# Designing a minibinder against a bacterial DUF4336 protein

A tryptophan near the start of an aromatic-rich helix is the landmark of this site on a bacterial DUF4336 domain-containing protein. The binder is an 85-residue miniprotein. All structures and binding effects described here are inferred by computation, not observed in experiments.

Target sequence: MSLLQPFGDRIWICNGPRVRMMTIPFATRMTIIELEPGNLWVHSPLEPTSEVQKAVEALGNVKFIVAPNKIHSLGVRPWKAQYPSADVWVSPRFQERHPSIPIGHVIGIDDASQAWGSEIDTLCFGGSSFFDEVIFYHRRSGTLILTDLIQRHDPAEESWFWRFVKRTVGVLGSSGGTAKDLRSTFGDLDAARASVEALLRWDFDRVVIAHGMCITEDAHHTVEKAFDWALKTD

Starting binder sequence: GEGDYYFSLFEELYKLFLNNIDSFGSKSEGFKFFLKEFEKFGEIIEKDASEEEKEKLAEKFEKLAEKVYDKFDGNDDDDFEEEEQ

Here is the predicted structure of the unmutated complex.
Amino acid sequence: MSLLQPFGDRIWICNGPRVRMMTIPFATRMTIIELEPGNLWVHSPLEPTSEVQKAVEALGNVKFIVAPNKIHSLGVRPWKAQYPSADVWVSPRFQERHPSIPIGHVIGIDDASQAWGSEIDTLCFGGSSFFDEVIFYHRRSGTLILTDLIQRHDPAEESWFWRFVKRTVGVLGSSGGTAKDLRSTFGDLDAARASVEALLRWDFDRVVIAHGMCITEDAHHTVEKAFDWALKTD
Amino acid sequence: GEGDYYFSLFEELYKLFLNNIDSFGSKSEGFKFFLKEFEKFGEIIEKDASEEEKEKLAEKFEKLAEKVYDKFDGNDDDDFEEEEQ
């Protein structure tokens, strides 16, 4: 079985082990894009294993290591240690949470379009004083790349108790979206709405998320529904 | 029914949580402790309850959890006994 699962043209996902955050179990995932000429863009890296590293090295050279928000830091240090020439790009304020992790650039301060803009569009999702997530659009494959902004935990992989919890929080299965506790951190809803309106102008037909079932059908409508809390203004 | 018994036990654990959450050194410590206790209780239901009982319990627990979640959804706000921040 291939550890790197094709998700589209020049894009793969790698599912990782389930981990616990505040006792809550999360399925995990990293995303790999092959840029021209055979350089790899690695998003939200998992803790490395020799099997994953062999598969990645067979695919190309690790050029970029991307931490899309301050929560998804787990693999950054060990991947940088394994691939010391890789350029580490992180979300805004990532260093406040992780001052000891070596980084090269900060998205939103440094211009990511000079690094991968010929192939990947980049947007800092705004509106939260607590949470910064950088989102991406891979034009070649038509893939929107999110991390925690949408969660869709697989009901078949959850105990009865965790299905009940995740349904209540709004992150279970096909009805998943932005967790209610994360929504509450968005004090500037105009900025959140502007971010959603911007990403909806991308012509994606599939979505990678970090936790749960990626979206491969009716993607644009599904994403629009998941962000209804930001699109509505009262 | 047997589902009503499990729901009553869940309500008692919820009351224990509310009455004791402020006894922990931080809200996150209390939250983690009670999530582990709720998970252990859920494992008993998973093993012992029929699929029909699980569905009924899920509906009842969702309504109760929404009340708990609404109380803690105001992360910067206290309810009932403290002023908002």
């Amino acid at each position: 079985m291939s550890l790197l699962q094709p998700f589209g043209d020049r894009i793969w996902i790698c599912n990782g082990p389930r981990v616990r955050m505040m006792t809550i179990p999360f399925a995990t995932r990293m995303t790999i894009i092959e840029l021209e000429p055979g350089n790899l863009w690695v998003h939200s890296p998992l803790e490395p294993t020799s099997e994953v590293q062999k598969a990645v090295e067979a695919l190309g050279n690790v050029k970029f290591i991307v931490a899309p928000n301050k929560i998804h830091s787990l693999g950054v240090r060990p991947w940088k240690a394994q691939y010391p020439s890789a350029d580490v790009w992180v979300s805004p304020r990532f260093q406040e949470r992780h001052p000891s992790i070596p980084i090269g650039h900060v998205i939103g301060i440094d211009d990511a379009s000079q690094a991968w803009g010929s192939e990947i569009d980049t947007l800092c999702f705004g509106g939260s004083s607590f949470f910064d997530e950088v989102i991406f659009y891979h034009r070649r494959s038509g893939t929107l790349i999110l991390t925690d902004l949408i969660q869709r935990h697989d009901p078949a992989e959850e105990s009865w108790f965790w299905r009940f919890v995740k349904r209540t929080v709004g992150v279970l299965g096909s009805s998943g979206g932005t967790a209610k506790d994360l929504r509450s951190t968005f004090g500037d809803l105009d900025a959140a709405r502007a971010s959603v309106e911007a990403l909806l102008r991308w012509d994606f037909d599939r979505v990678v998320i970090a936790h749960g079932m990626c979206i491969t059908e009716d993607a644009h409508h599904t994403v629009e529904k998941a962000f209804d809390w930001a699109l509505k203004t009262d | 029914g047997e589902g009503d018994y499990y729901f009553s036990l869940f309500e008692e654990l919820y009351k224990l949580f509310l009455n004791n959450i402020d006894s922990f050194g931080s809200k996150s410590e209390g939250f983690k402790f009670f999530l582990k206790e709720f998970e252990k209780f859920g494992e008993i239901i998973e093993k012992d309850a029929s699929e029909e009982e699980k569905e009924k319990l899920a509906e009842k627990f969702e309504k109760l959890a929404e009340k708990v979640y609404d109380k803690f959804d105001g992360n910067d706000d206290d309810d009932f006994e403290e002023e908002e921040q």

That tryptophan is target Trp160, and it shares its helix with Phe161, Trp162 and Phe164. The starting binder lays its helices 2 and 3 against these rings, while helix 2 also reaches target Met22, Thr23 and Ile24. Each mutant is made from, and compared with, the baseline, meaning the best design so far. Substitutions always refer to the binder.

## F38G/F80L

This pair is predicted to improve binding. In helix 2, Phe38 rests against target Phe161, which Gly38 only grazes, and binder Phe61 now reaches that ring. In a loop, Phe80 has no lasting target contact, whereas Leu80 settles against target Ile71 and Phe130. Making room for Phe161 and adding a hydrophobic contact could both help, but this mutant cannot separate them. It becomes the baseline.

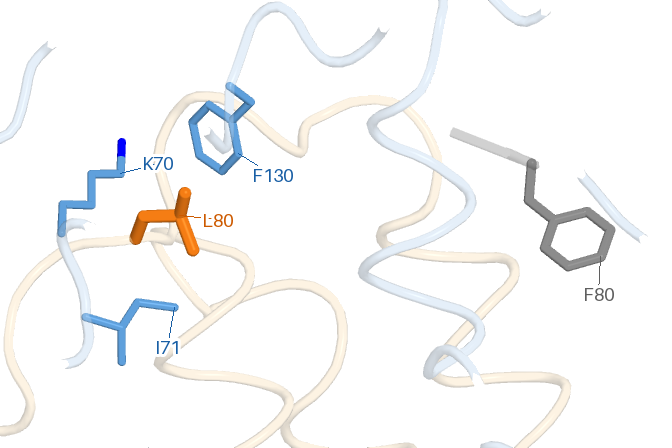
F80L near target Lys70, Ile71 and Phe130, with the old binder overlaid on the new pose; close-ups show the old side chain in gray, the new in orange and target residues in blue. The close-ups each come from a single predicted structure, whose polar contacts are dashed; the description keeps to bonds found in a majority of the models.

## K54N

The calculation disfavors K54N. Lys54, in helix 3, lies against target Trp160, while Asn54 touches target Arg167 instead. Binder Glu46 also loses target Ser159, and binder Glu62 loses target Phe164. Lysine's long, flexible hydrocarbon stem may cover the indole in a way that asparagine cannot. Lys54 stays.

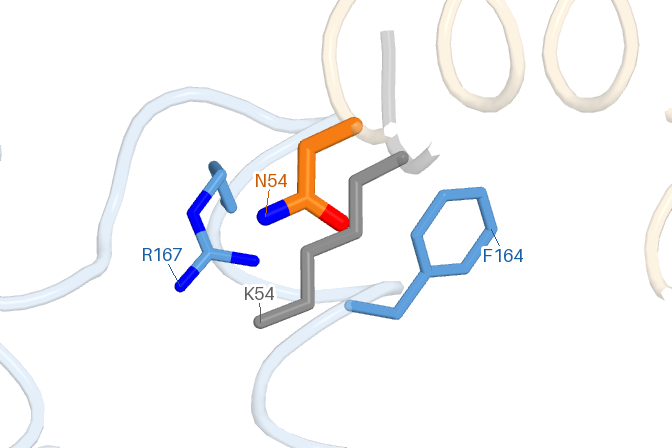
K54N with target Phe164 and Arg167, the old binder overlaid on the new pose.

## E46F

E46F is predicted to impair binding severely. Glu46, in helix 2, touches target Ser159 and hydrogen bonds to the backbone of Trp160. With phenylalanine there, no reliable binding arrangement emerges. A carboxylate suits the exposed backbone NH groups at the start of a helix, and a phenyl ring cannot take over that likely anchoring role. Glu46 is retained.

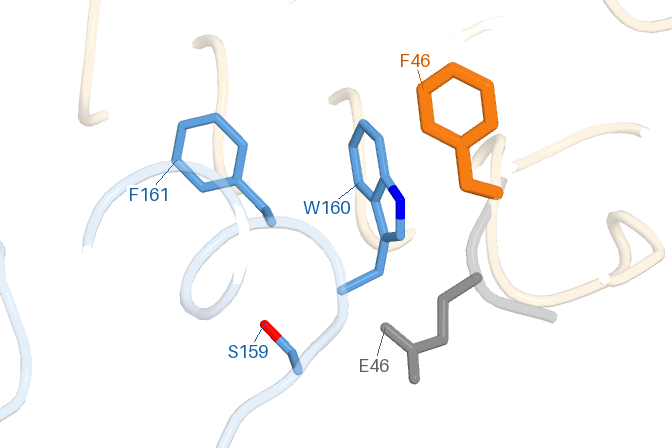
E46F beside target Ser159, Trp160 and Phe161, with the mutant placed on the earlier design's pose.

## A58K

With A58K, the modelled interface deteriorates. Ala58, in helix 3, only brushes target Trp160 and Phe164. Lys58 brings a positive charge close to target Arg167, and binder Glu46 loses its contact with target Ser159. Both the added bulk and charge repulsion may be responsible. The baseline keeps alanine.

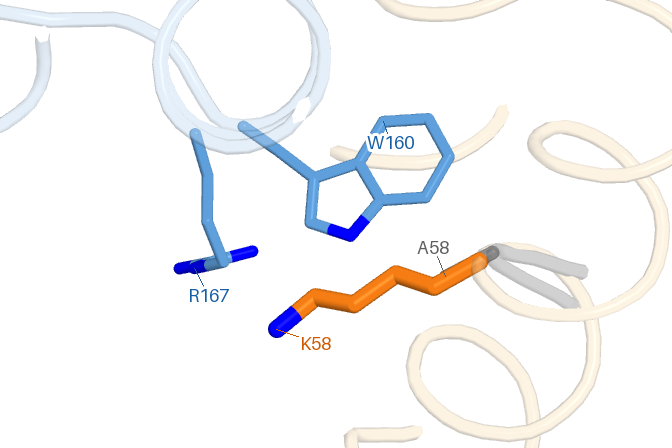
A58K near target Trp160 and Arg167.

## D76F

D76F leaves predicted binding about the same. The loop residue Asp76 skims target Phe130, whereas Phe76 lies against both Phe130 and Thr185. Binder Leu57 also picks up target Trp160. These extra hydrophobic contacts bring no clear benefit, and the substitution is not carried forward.

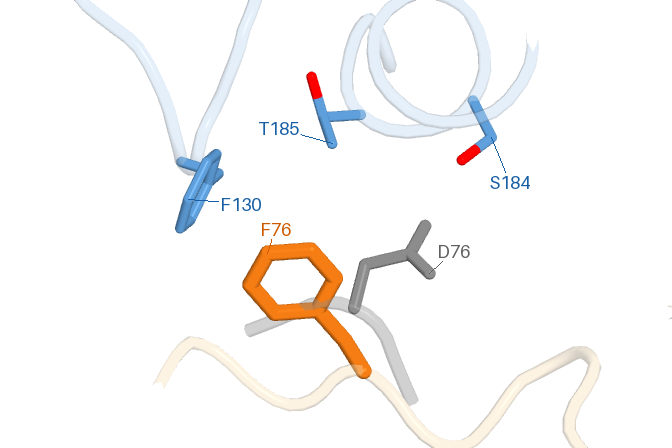
D76F with target Phe130, Ser184 and Thr185.

## G38A/F61Y

Together, these substitutions are predicted to weaken binding greatly. Ala38 makes fuller contact with target Phe161 than glycine does. In helix 3, Phe61 spans target Trp160, Phe161 and Phe164, but Tyr61 misses Phe161, and binder Leu35 loses that ring too. Gains elsewhere, including a salt bridge from binder Glu51 to target Arg163, do not compensate. The new methyl may crowd Phe161, or the hydroxyl may suit the nonpolar cluster poorly. Neither change is kept.

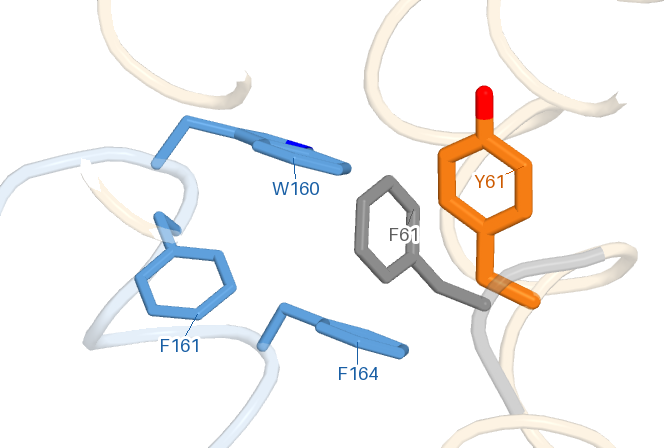
F61Y among target Trp160, Phe161 and Phe164.

## L35F

L35F is favored by the calculation. Leu35, in helix 2, sits among target Ile24, Phe161, Trp162 and Val165, and Phe35 keeps the same partners. The larger, flat side chain probably fills this hydrophobic hollow more completely. Elsewhere, binder Ala58 gains contact with target Phe164, while binder Lys36 loses target Thr23. This mutant is the new baseline.

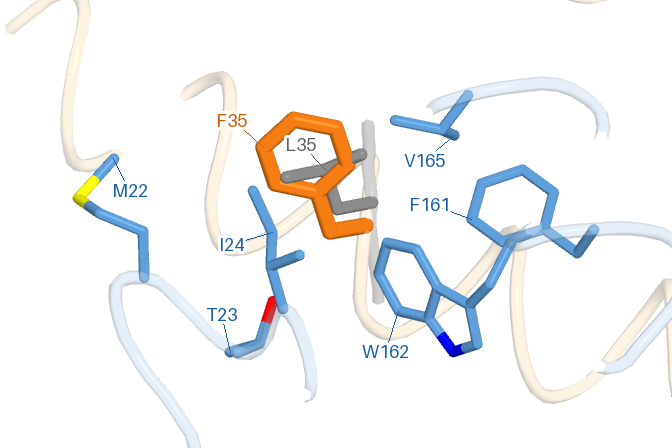
L35F surrounded by target Met22, Thr23, Ile24, Phe161, Trp162 and Val165.

## Y5W

Y5W is predicted to be harmless, though no help either. Neither tyrosine nor tryptophan at this helix 1 position keeps a consistent contact with the target, so the larger ring has nothing more to cover. Tyr5 remains.

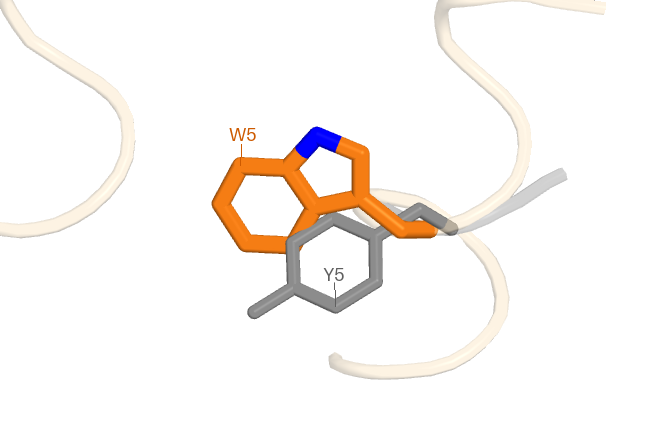
Y5W, with no target residue near enough to draw.

## G38T/F61N

The modelled interface deteriorates with this combination. Thr38 presses against target Phe161, which glycine hardly reaches. Asn61 gives up phenylalanine's contacts with target Trp160 and Phe161 and only grazes Phe164. The binder shifts, bringing its Phe10 against those rings, while its Glu62 loses Phe164. Removing a central aromatic side chain is a plausible cause, but crowding by threonine may contribute. The baseline stands.

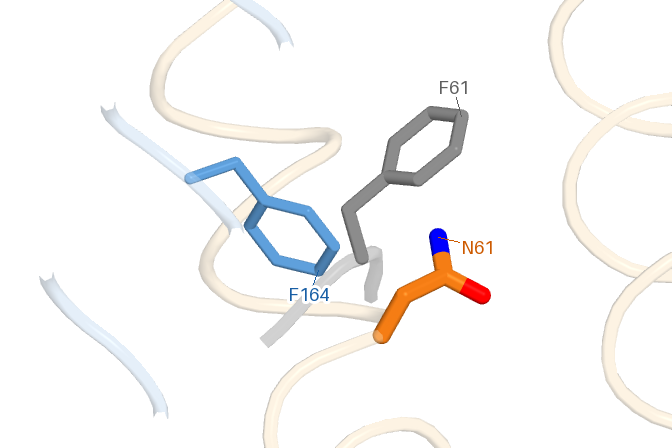
F61N near target Phe164, with the old binder superposed on the new pose.

## K32F/G38F

This double substitution is predicted to be very harmful. In the baseline, Lys32 of helix 2 lies against target Met22, and Gly38 leaves space beside target Phe161. With phenylalanine at both positions, the binder finds no dependable placement, so there are no new contacts to interpret. Either ring could be the obstacle, and both are dropped.

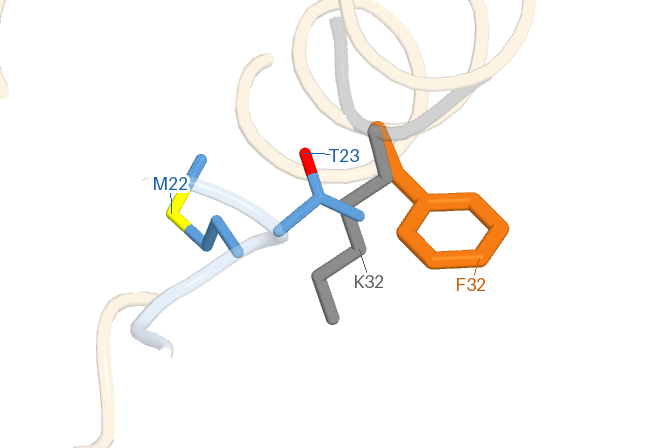
K32F next to target Met22 and Thr23.

## Y69W

The calculation is essentially indifferent to Y69W. In the current baseline, Tyr69 of helix 3 has no persistent target partner, and Trp69 only brushes target Asp181 and Ser184. Binder Phe34 gains target Phe164. A glancing contact with a polar surface probably offers an indole little, and tyrosine stays.

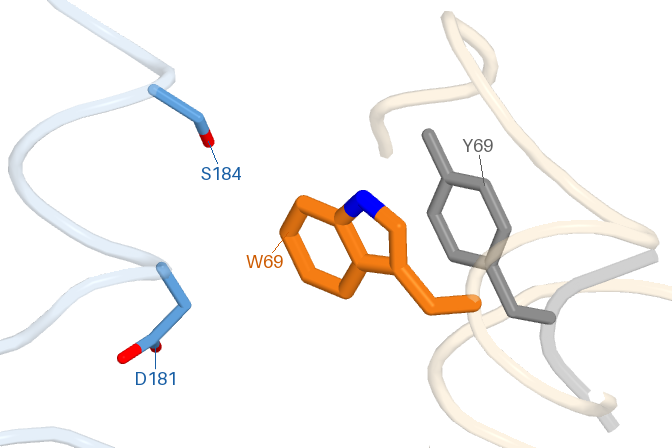
Y69W near target Asp181 and Ser184.

## K27Y

K27Y is predicted to impair binding. Neither Lys27 nor Tyr27, in helix 2, makes a lasting contact with the target, so the contacts do not explain the result. The substitution is not adopted.

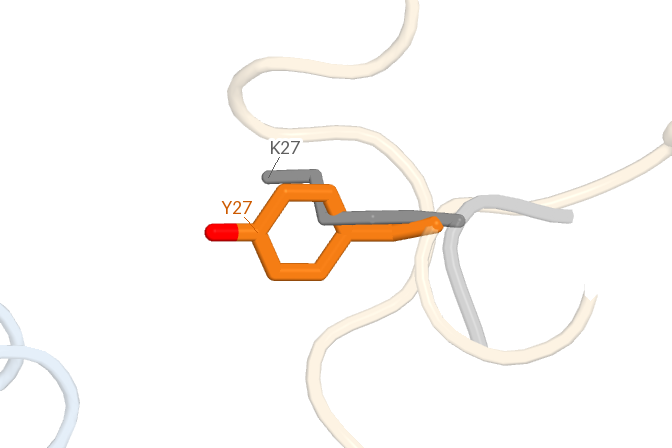
K27Y, with no target residue within drawing range.

## K54Y/E81I

The calculation strongly disfavors this pair. Tyr54 abandons lysine's contact with target Trp160 for Phe164 and Arg167. In the loop, Ile81 keeps glutamate's contact with target Ile71 but cannot form its salt bridge to target Arg97. Binder Glu46 loses its hydrogen bond to target Trp160, binder Phe61 loses that ring, and binder Ala58 loses target Phe164.

New salt bridges from binder Asp48 and Glu51 to target Arg163 and Arg167, respectively, do not make up the difference. As with K54N, replacing the lysine coincides with disruption around Trp160, although the lost Arg97 bridge may also matter. Both original residues stay.

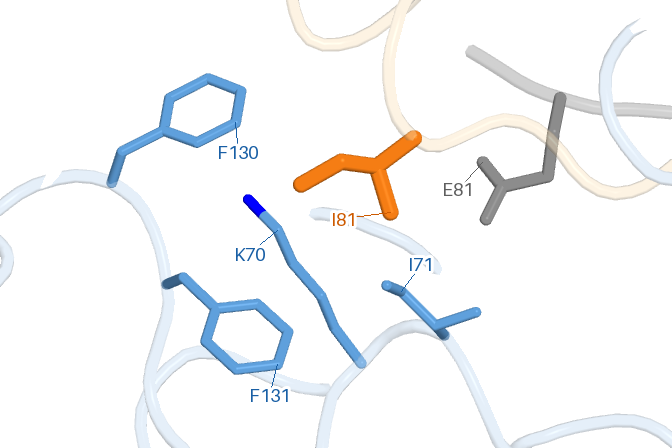
E81I with target Lys70, Ile71, Phe130 and Phe131, the old binder overlaid on the new pose.

## A58L

A58L is predicted to weaken binding sharply. Ala58 touches target Phe164, while Leu58 extends to Trp160, Arg163 and Arg167 as well. Other contacts appear too, including binder Ala65 with target Phe164, so the contacts alone do not account for the decline. Since both lysine and uncharged leucine fare worse here, size is the likely shared problem: a longer side chain may disturb how the helices sit together. Alanine is kept.

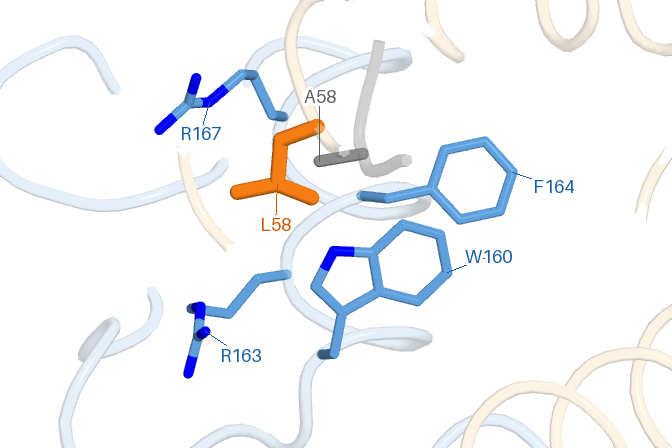
A58L among target Trp160, Arg163, Phe164 and Arg167, with the old binder laid over the new pose.

## E84L

Predicted binding changes little with E84L. Glu84, in the binder's tail, lies against target Arg20, and their backbones share a hydrogen bond. Leu84 instead meets target Ile71 and Phe130, and the binder's placement shifts. One set of contacts seems to be traded for another of similar value. The baseline is unchanged.

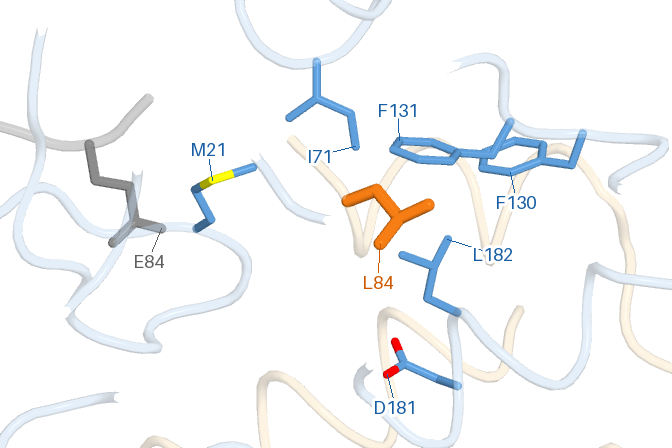
E84L near target Met21, Ile71, Phe130 and Phe131, the old binder superposed on the new pose.

## G38Q

On its own, G38Q is predicted to be very harmful. Gly38 sits at the edge of contact with target Phe161, and with glutamine the calculation cannot place the binder with confidence. A long polar side chain probably intrudes on space that the target ring needs. Glycine stays.

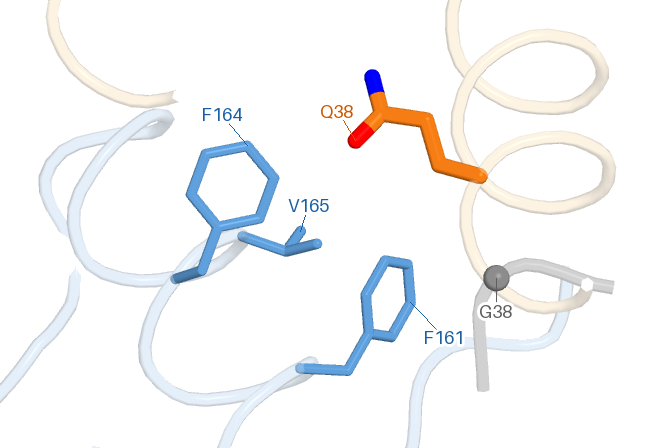
G38Q facing target Phe161, Phe164 and Val165.

## E62K

E62K is predicted to strengthen binding. Both Glu62 and Lys62, in helix 3, lie against target Phe164, so no new partner explains the gain. Lysine's longer hydrocarbon stem may cover the ring better, and a positive charge generally suits an aromatic face better than a negative one. This mutant becomes the baseline.

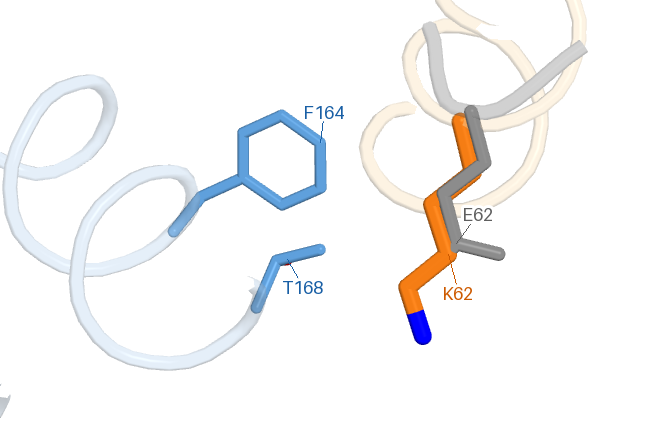
E62K beside target Phe164 and Thr168.

## G38F

Restoring phenylalanine with G38F makes the modelled interface deteriorate markedly. Phe38 contacts target Phe161 more fully than glycine does, but binder Phe35 loses target Val165. New contacts from binder Phe31, Lys32 and Glu39 to target Met22, Thr23 and Phe161, respectively, do not offset this. The ring may prevent helix 2 from seating closely. The result suggests that Gly38 contributes to the gain from F38G/F80L, though the baseline has changed since then. Gly38 is retained.

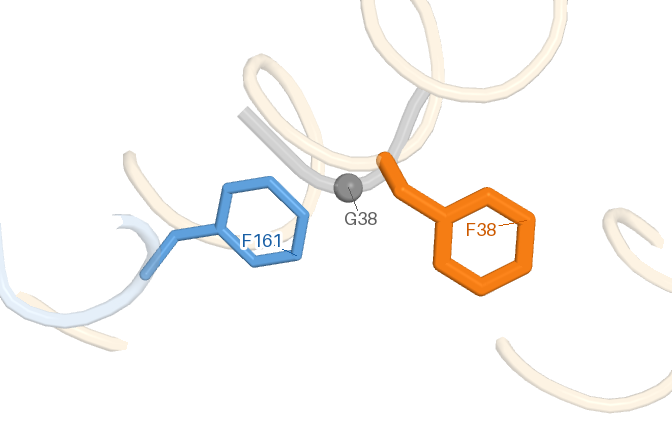
G38F next to target Phe161.

## The resulting design

The best design carries L35F/F38G/E62K/F80L. It is predicted to bind far better than the starting binder, and its interface is modelled with confidence.

Final binder sequence: GEGDYYFSLFEELYKLFLNNIDSFGSKSEGFKFFFKEGEKFGEIIEKDASEEEKEKLAEKFKKLAEKVYDKFDGNDDDDLEEEEQ

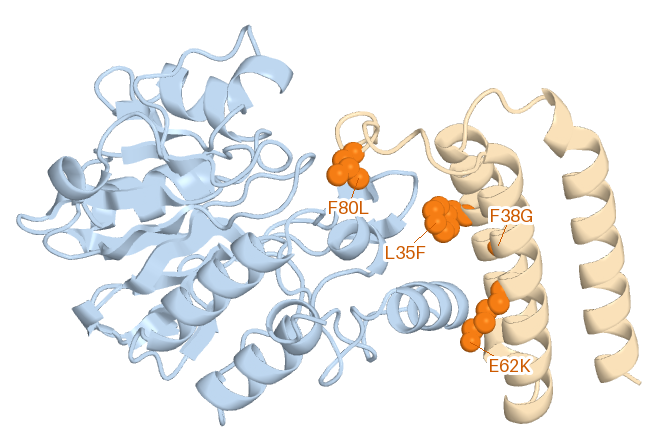
The whole final complex, with the target in pale blue, the binder in pale orange and side chains that differ from the start as orange spheres.

## What the target wants from a binder

The predictions favor a close fit around the target's aromatic helix. Binder Phe35 fills the hollow formed by target Ile24, Phe161, Trp162 and Val165, and is preferred to leucine. Binder Phe61 spans target Trp160, Phe161 and Phe164, although its replacements are tested only alongside changes at position 38. Lysines are favored at binder position 54, against target Trp160, and at 62, against target Phe164.

Binder Glu46 appears to be a key polar anchor to the target's Trp160 backbone. Binder Glu39 forms a salt bridge with target Arg20 and a hydrogen bond with target Trp162, but is never varied. The binder's acidic tail reaches target Arg20, Met21, Met22 and Arg97. Leu80 is never tested alone and is not among the final contacts, so its value is uncertain.

Above all, the predictions favor keeping binder positions 38 and 58 small, with glycine and alanine respectively. They argue against bulk at either site and against replacing Glu46 or Lys54. Extra hydrophobic side chains at the periphery bring no clear predicted gain, and touching more of this target does not by itself make a better design.